Single-residue edits to a minibinder against a DinB family protein

The target was a DinB family protein from an Acidobacteriota bacterium, modelled with this sequence: MPDIAHITELLNRSQAALNAAAGAIPPDYWRKPSRSGAWSAADVFAHLKMVEEVITDGAARRIGSPAGKLPFWKRIHIPARLAQFRQLKRQSPIPLDPALVLDRDKSLARHGALRSRTLALLAEHRSRDLSGYYWKHPFFGYLNFYEWFALIGHHELRHTKQLQEIIDFFQK

The starting design was a 71-residue minibinder: QNYKPSDLEPDDLTQYNLAREVNNAEFLAIFIADIEGQLAGTDFSKEMQDDKDKIEKFLALLQRYQRETFQ

In silico complex, binder last:
């Protein structure tokens, strides 16, 4: 059985790290990019919402169909924790919807509500073995249900590092 | 064996190229160790020998990249 407790702990830890970094950004700077064309903290939070929802919506749809047959060699893929590496530049930004870009307090509240829904979905299926449910990531290969949920946390930790870069820029 | 990256299955080639673009010793070492662990932890049946061969080819190319670049 997959370790849902470990994934839950990862998601709680990544949320705590993200919230700490966000709290260190003055409200006046929340919408300020570090340079022309770069994301602000507000943009980062809009992006995090879009990615987490894409993953959880995709997971809900995927487990509504039978588990597929996947040749064993296709299970070999880049481990999801490597998404944290900032040297990995291939994660293309999704075009931001202006309606998703919010001030800090609303961004944090929305993230908290979304995370509660994510954890509820994971807990709803705690008695099932969903390790046989795969779908393709454009760069990391085929990830199963649990690897996709772990990716939410690792992707969030990657963007927490980005928030730290924003903090460091404005403290110069 | 003296494999080339073009001998890889398309998904493996995509991941190989991504690892090369990242060009980071720790990233590559973690990826290689994960593949080695999965090979060691798997009891391959006769029906799985093609799968094993594909994984070993991929691993060999990643290990060669590691040796040539970071060792």

The site centred on target residues 71–90, a stretch of loops and short helical segments rich in aromatic and aliphatic side chains, with a second segment at 136–142. In the starting design, binder helix 1 reached both segments, helix 2 ran from target F85 to I76, and helix 3 met target F72, W73 and I76.

All structures and binding outcomes were computed predictions, and none was tested by experiment. Each variant carried one edit and was compared with the parent, the best design up to that point.

Binder D34→S was predicted to make binding stronger. Both side chains lay against target P79 from helix 2, while binder Q15 moved its hydrogen bond from the backbone of target I78 to that of I76. A small, neutral serine may be cheaper to shield from water beside a proline ring than a charged aspartate. The edit was carried forward.

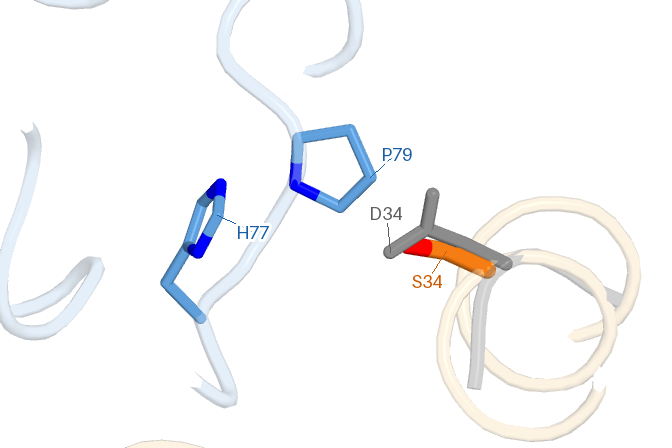
Binder D34→S beside target H77 and P79, with the old side chain in gray, the new one in orange and target residues in blue. Throughout, dashed lines are the polar contacts of just the one model drawn; the description keeps to bonds found in a majority of the models.

For F58→L in binder helix 3, the prediction was, in a word, worse. Phenylalanine had rested on target I76, which leucine only grazed. Binder I30 also lost target F85, and binder F31 lost target H77 and P79. The penalty may have involved this loosening of helix 2, although the contacts did not establish a cause. The parent was kept.

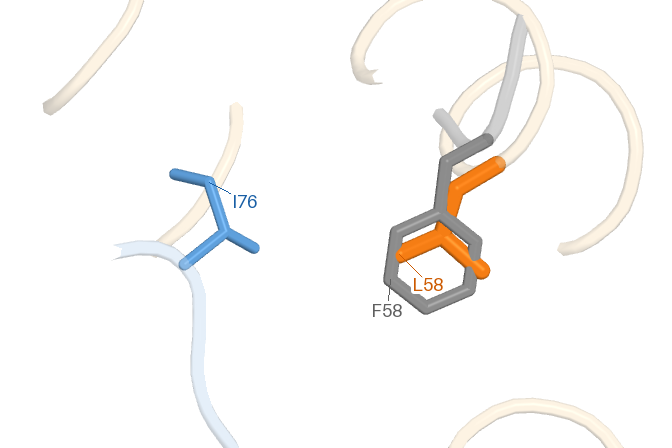
Binder F58→L with target I76.

Binder F44→V was modelled as a probable loss in affinity. The loop phenylalanine had packed against target F72, whereas valine made no lasting contact. Binder D12 also lost target W73, and binder Q15 and V18's predecessor in the fold were not spared: Q15 and L18 both lost their packing with target F140. Valine was presumably too short to replace the contact between aromatic rings, and F44 stayed.

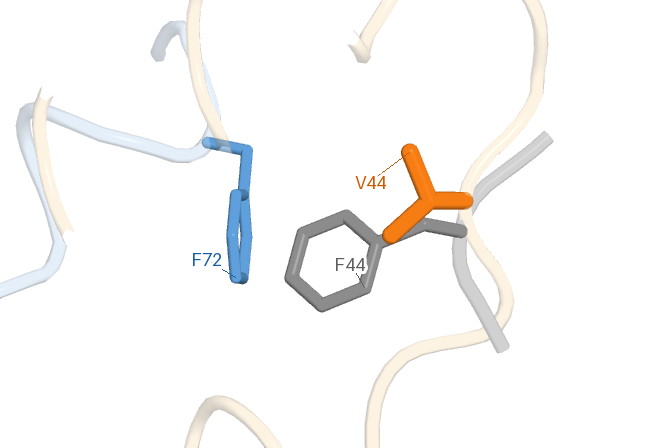
Binder F44→V with target F72.

With D12→Q, the binder was expected to bind the target better. This helix 1 position touched target W73 before and after, while binder Q15 lost target H77 and binder L18 lost target R90. No new contact explained the gain, but a neutral amide may suit the tryptophan ring better than a carboxylate. This variant became the parent, retaining S34.

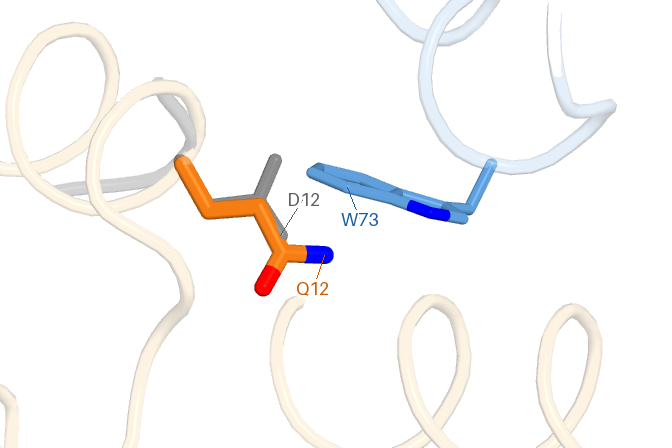
Binder D12→Q beside target W73.

According to the prediction, binder Y65→F made binding no different. Neither ring at this helix 3 position held a steady contact with the target, so the hydroxyl probably contributed little. Binder L18 lost its contact with target F139 at no evident cost. The edit was not kept.

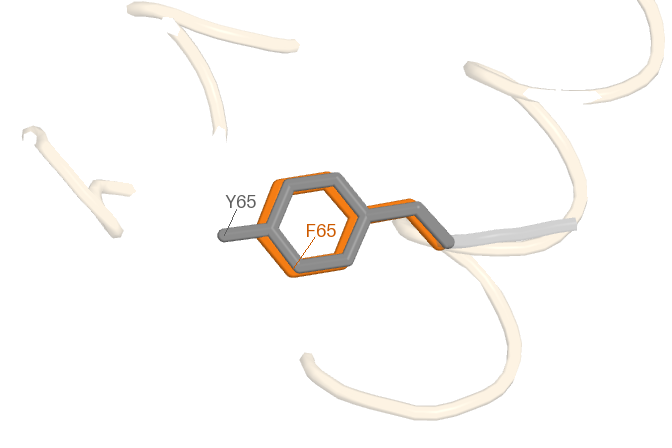
Binder Y65→F, with no target residue near enough to be drawn.

The computed effect of N24→L, in the loop between binder helices 1 and 2, was neutral. Leucine preserved the asparagine's contact with target F85 and also reached Q87. The added nonpolar surface apparently offered little beside a polar glutamine, and the parent was unchanged.

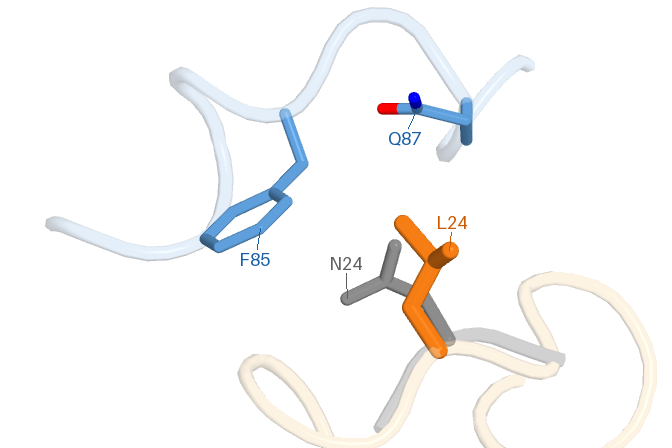
Binder N24→L with target F85 and Q87.

A loss in affinity was the likely result modelled for E26→V in binder helix 2. Both residues contacted target F85. Binder Q15 regained target H77 and shifted its hydrogen bond from the target I76 backbone back to I78, while binder L18 regained target R90. These contacts did not explain the decline; valine's poor fit to helical backbones was one possibility. E26 was retained.

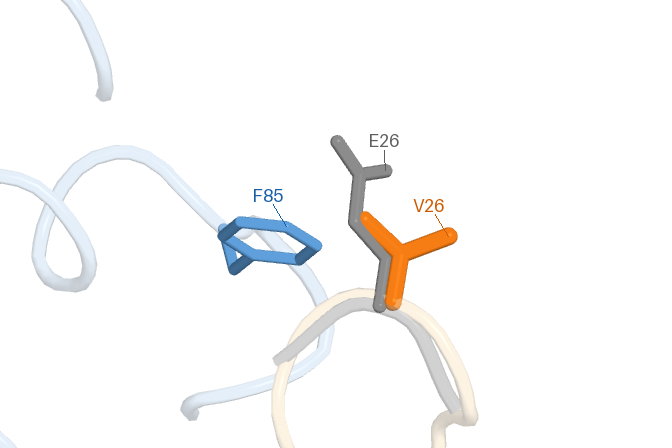
Binder E26→V beside target F85.

I35→K was predicted to make the binder bind the target far worse. Isoleucine in helix 2 had nestled against target I76, but the variant could not be placed reliably on the target, so its contacts were unknown. Burying a charge in place of a hydrophobic pairing was a plausible cause. The edit was discarded.

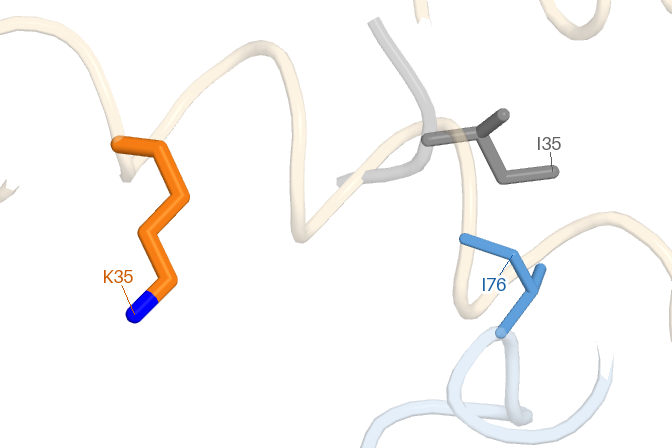
Binder I35→K near target I76, with the variant overlaid on the parent's pose.

Binder Q38→W left predicted binding about as strong as before. Glutamine in helix 2 had touched target I76; tryptophan also reached target F72 and R75, and binder S34 settled against target P79. The broader contact brought no clear benefit, which suggested that this position did not limit the interface. Q38 stayed.

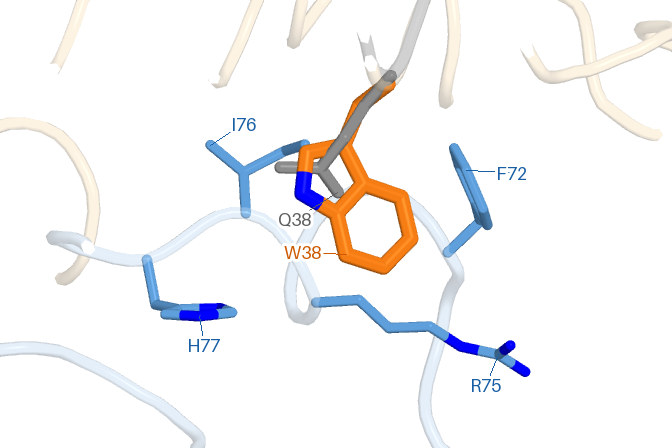
Binder Q38→W among target F72, R75, I76 and H77.

The prediction for Q15→N in binder helix 1 amounted to a tie. Glutamine had hydrogen-bonded to the backbone of target I76 and F140 and leaned on I78 and F140. The shorter asparagine bonded to the backbone of target I78, F139 and F140 and leaned on H77 and I78. Binder L18 traded target F140 for R90, and binder F27 gained target I78, but binder D51 lost its bond to target F72 and binder F58 lost target I76. These changes may have cancelled out, and the parent was kept.

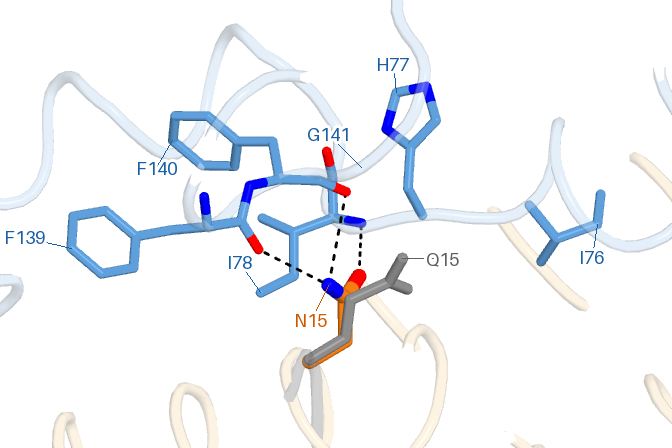
Binder Q15→N with target I76, H77, I78, F139, F140 and G141.

Binder Q38→R probably made no real difference to modelled affinity. Arginine kept the contact with target I76 and added a hydrogen bond to the R75 backbone. Among other shifts, binder Q15 exchanged its bonds to the target I76 and F140 backbone for a bond to I78. A long, charged side chain thus seemed tolerable here, but it was not adopted.

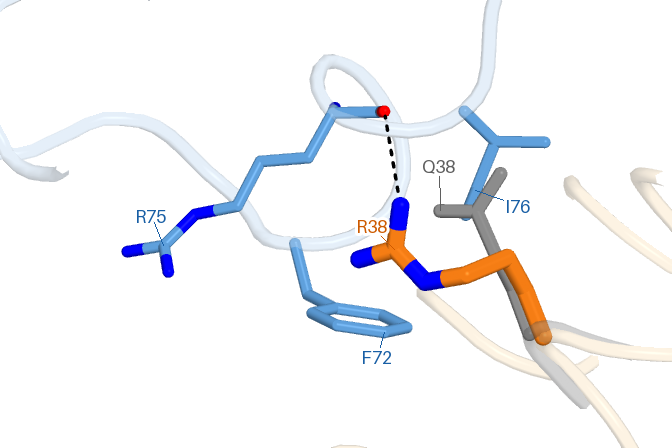
Binder Q38→R with target F72, R75 and I76.

With D11→E in helix 1, the binder was expected to bind much as before. Aspartate had formed a salt bridge with target K136; the longer glutamate paired with target K74 instead and touched W73. Swapping lysine partners appeared to be an even trade, and D11 remained.

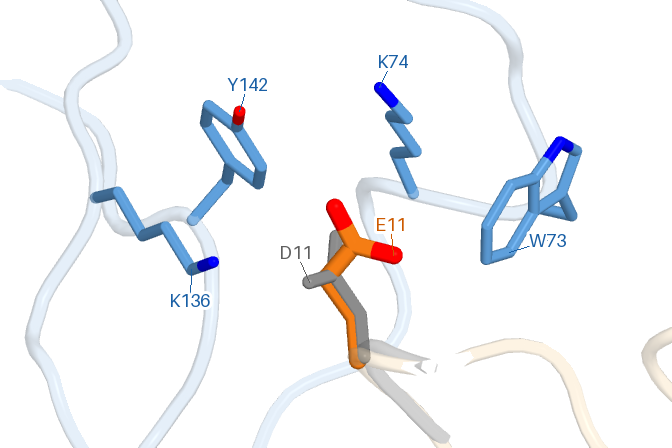
Binder D11→E with target W73, K74, K136 and Y142.

Binder Q38→I made computed binding neither clearly stronger nor weaker. Isoleucine kept target I76 and added F72, while binder D11 touched target W73 and binder D51 bonded to that residue's backbone. As with tryptophan and arginine, extra contacts from position 38 seemed to count for little. The parent stood.

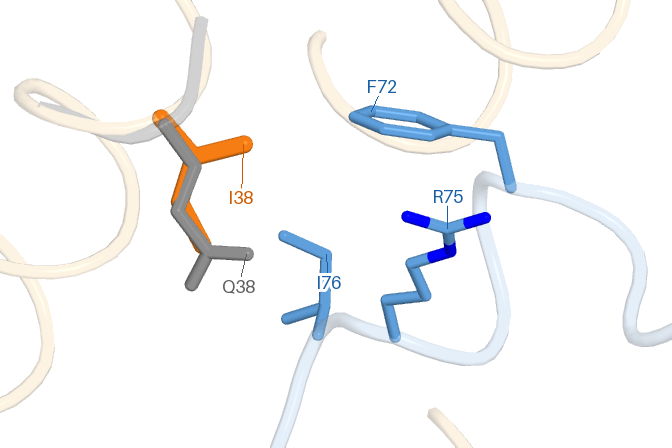
Binder Q38→I with target F72, R75 and I76.

In short, binder Q15→L was predicted to be neutral. Leucine still lay against target I78 and F140 but could not make glutamine's hydrogen bonds to the target backbone. Binder D11 gained target W73 and a salt bridge to K74, binder F27 gained target I78, and binder L18 lost target F140. The hydrogen bonds were perhaps dispensable, or else offset by these gains. Q15 was kept.

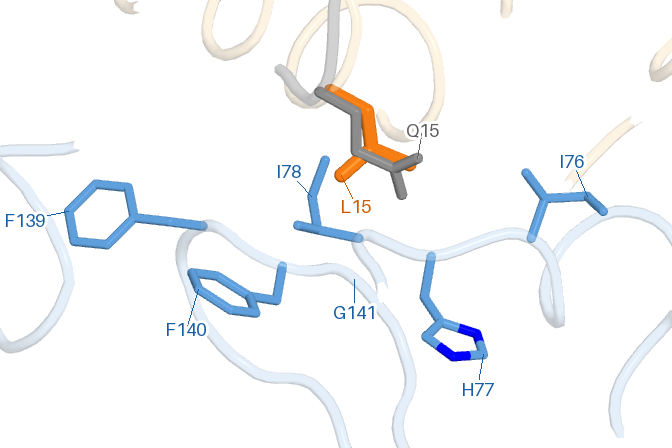
Binder Q15→L with target I76, H77, I78, F139, F140 and G141.

For L18→V in binder helix 1, the modelling pointed to a probable gain in affinity. Leucine had contacted target I78, L88, F139 and F140. Valine kept I78 and F139, gave up L88 and F140, and met target R90, while binder Q15 lost its bond to the target F140 backbone. The contacts offered no clear explanation, though a smaller side chain may have fitted more easily between the target segments. This variant became the parent, retaining Q12 and S34.

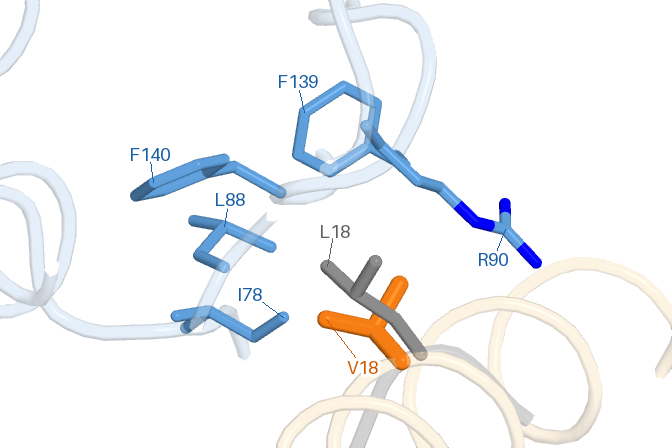
Binder L18→V among target I78, L88, R90, F139 and F140.

The binder carrying F58→V was predicted to bind about as well as its parent. Valine lost the contact with target I76, and binder D51 lost its bond to target F72. Binder S34 touched target P79, and binder Q15 replaced its packing against target F140 with a backbone hydrogen bond. Unlike leucine on an earlier parent, valine cost helix 2 no contacts, suggesting that the direct I76 contact was itself expendable. The edit was not kept.

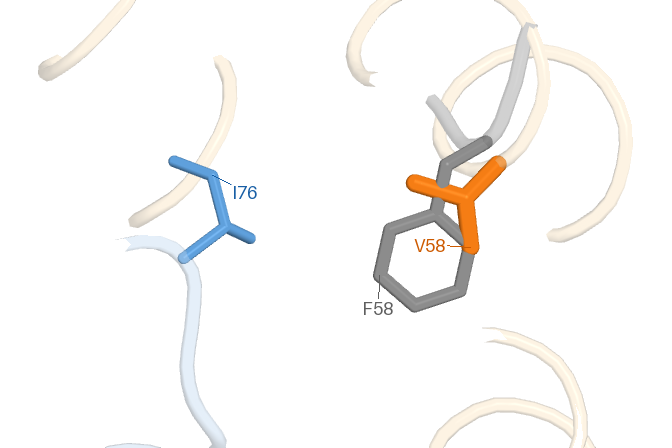
Binder F58→V with target I76.

Binder F31→M made predicted binding far weaker. From helix 2, phenylalanine had spanned target H77, I78 and P79, whereas methionine reached only I78. Binder T14 lost target F139, binder Q15 turned from target I76 and F140 to F139, and binder F27 gained target L88. A flexible chain probably could not cover this loop as the broad, rigid ring had. F31 stayed.

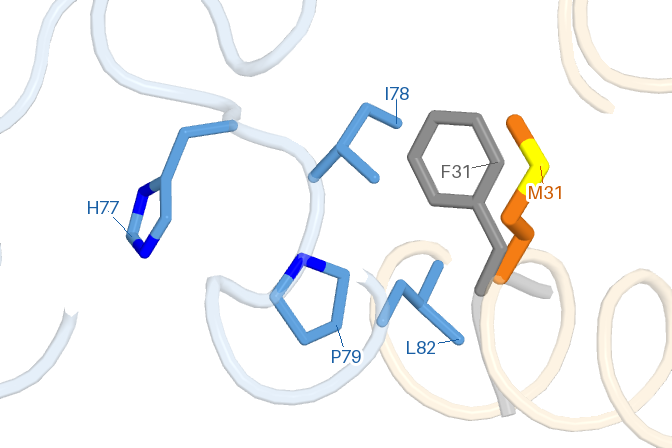
Binder F31→M with target H77, I78, P79 and L82.

The computed verdict on binder N24→Q was neutral. Like leucine at this loop position, glutamine kept target F85 and added Q87, while binder I30 lost target F85 and binder D51 lost its bond to the target F72 backbone. Reaching Q87 again seemed to bring no net benefit, and the parent was retained.

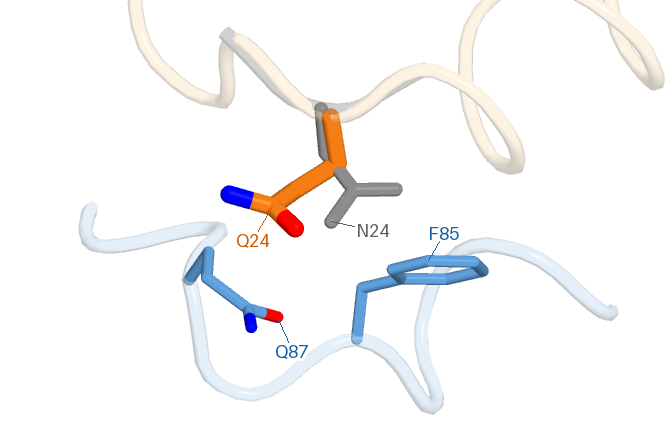
Binder N24→Q with target F85 and Q87.

The best design overall combined D12→Q, L18→V and D34→S. It was predicted to bind far better than the starting design, with a confidently modelled interface.

Its sequence was: QNYKPSDLEPDQLTQYNVAREVNNAEFLAIFIASIEGQLAGTDFSKEMQDDKDKIEKFLALLQRYQRETFQ

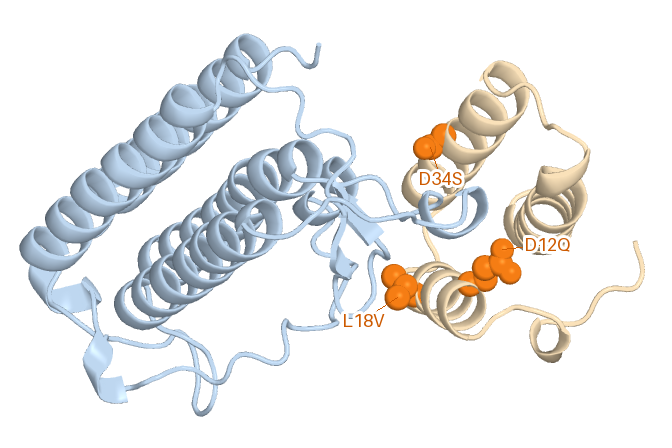
The final complex, with the target in pale blue, the binder in pale orange and side chains that differ from the start as orange spheres.

Against this target, the predictions favored a hydrophobic centre: an aromatic ring at binder 31 across target H77, I78 and P79, isoleucine at binder 35 against target I76, and phenylalanine at binder 44 against target F72. Around it, they preferred neutral glutamine at binder 12 and serine at 34 over aspartates, and a compact valine at 18 beside target I78 and F139. Binder F27, I30 and I55 supplied further packing, and binder E21 a salt bridge to target R90, but these were not varied.

The predictions most strongly disfavored lysine at binder 35 and methionine at 31, followed by valine at 26 or 44 and leucine at 58, although valine at 58 was tolerated. Binder positions 11, 15, 24, 38 and 65 accepted every replacement tried without clear gain, so additional contacts alone were a poor guide to predicted affinity.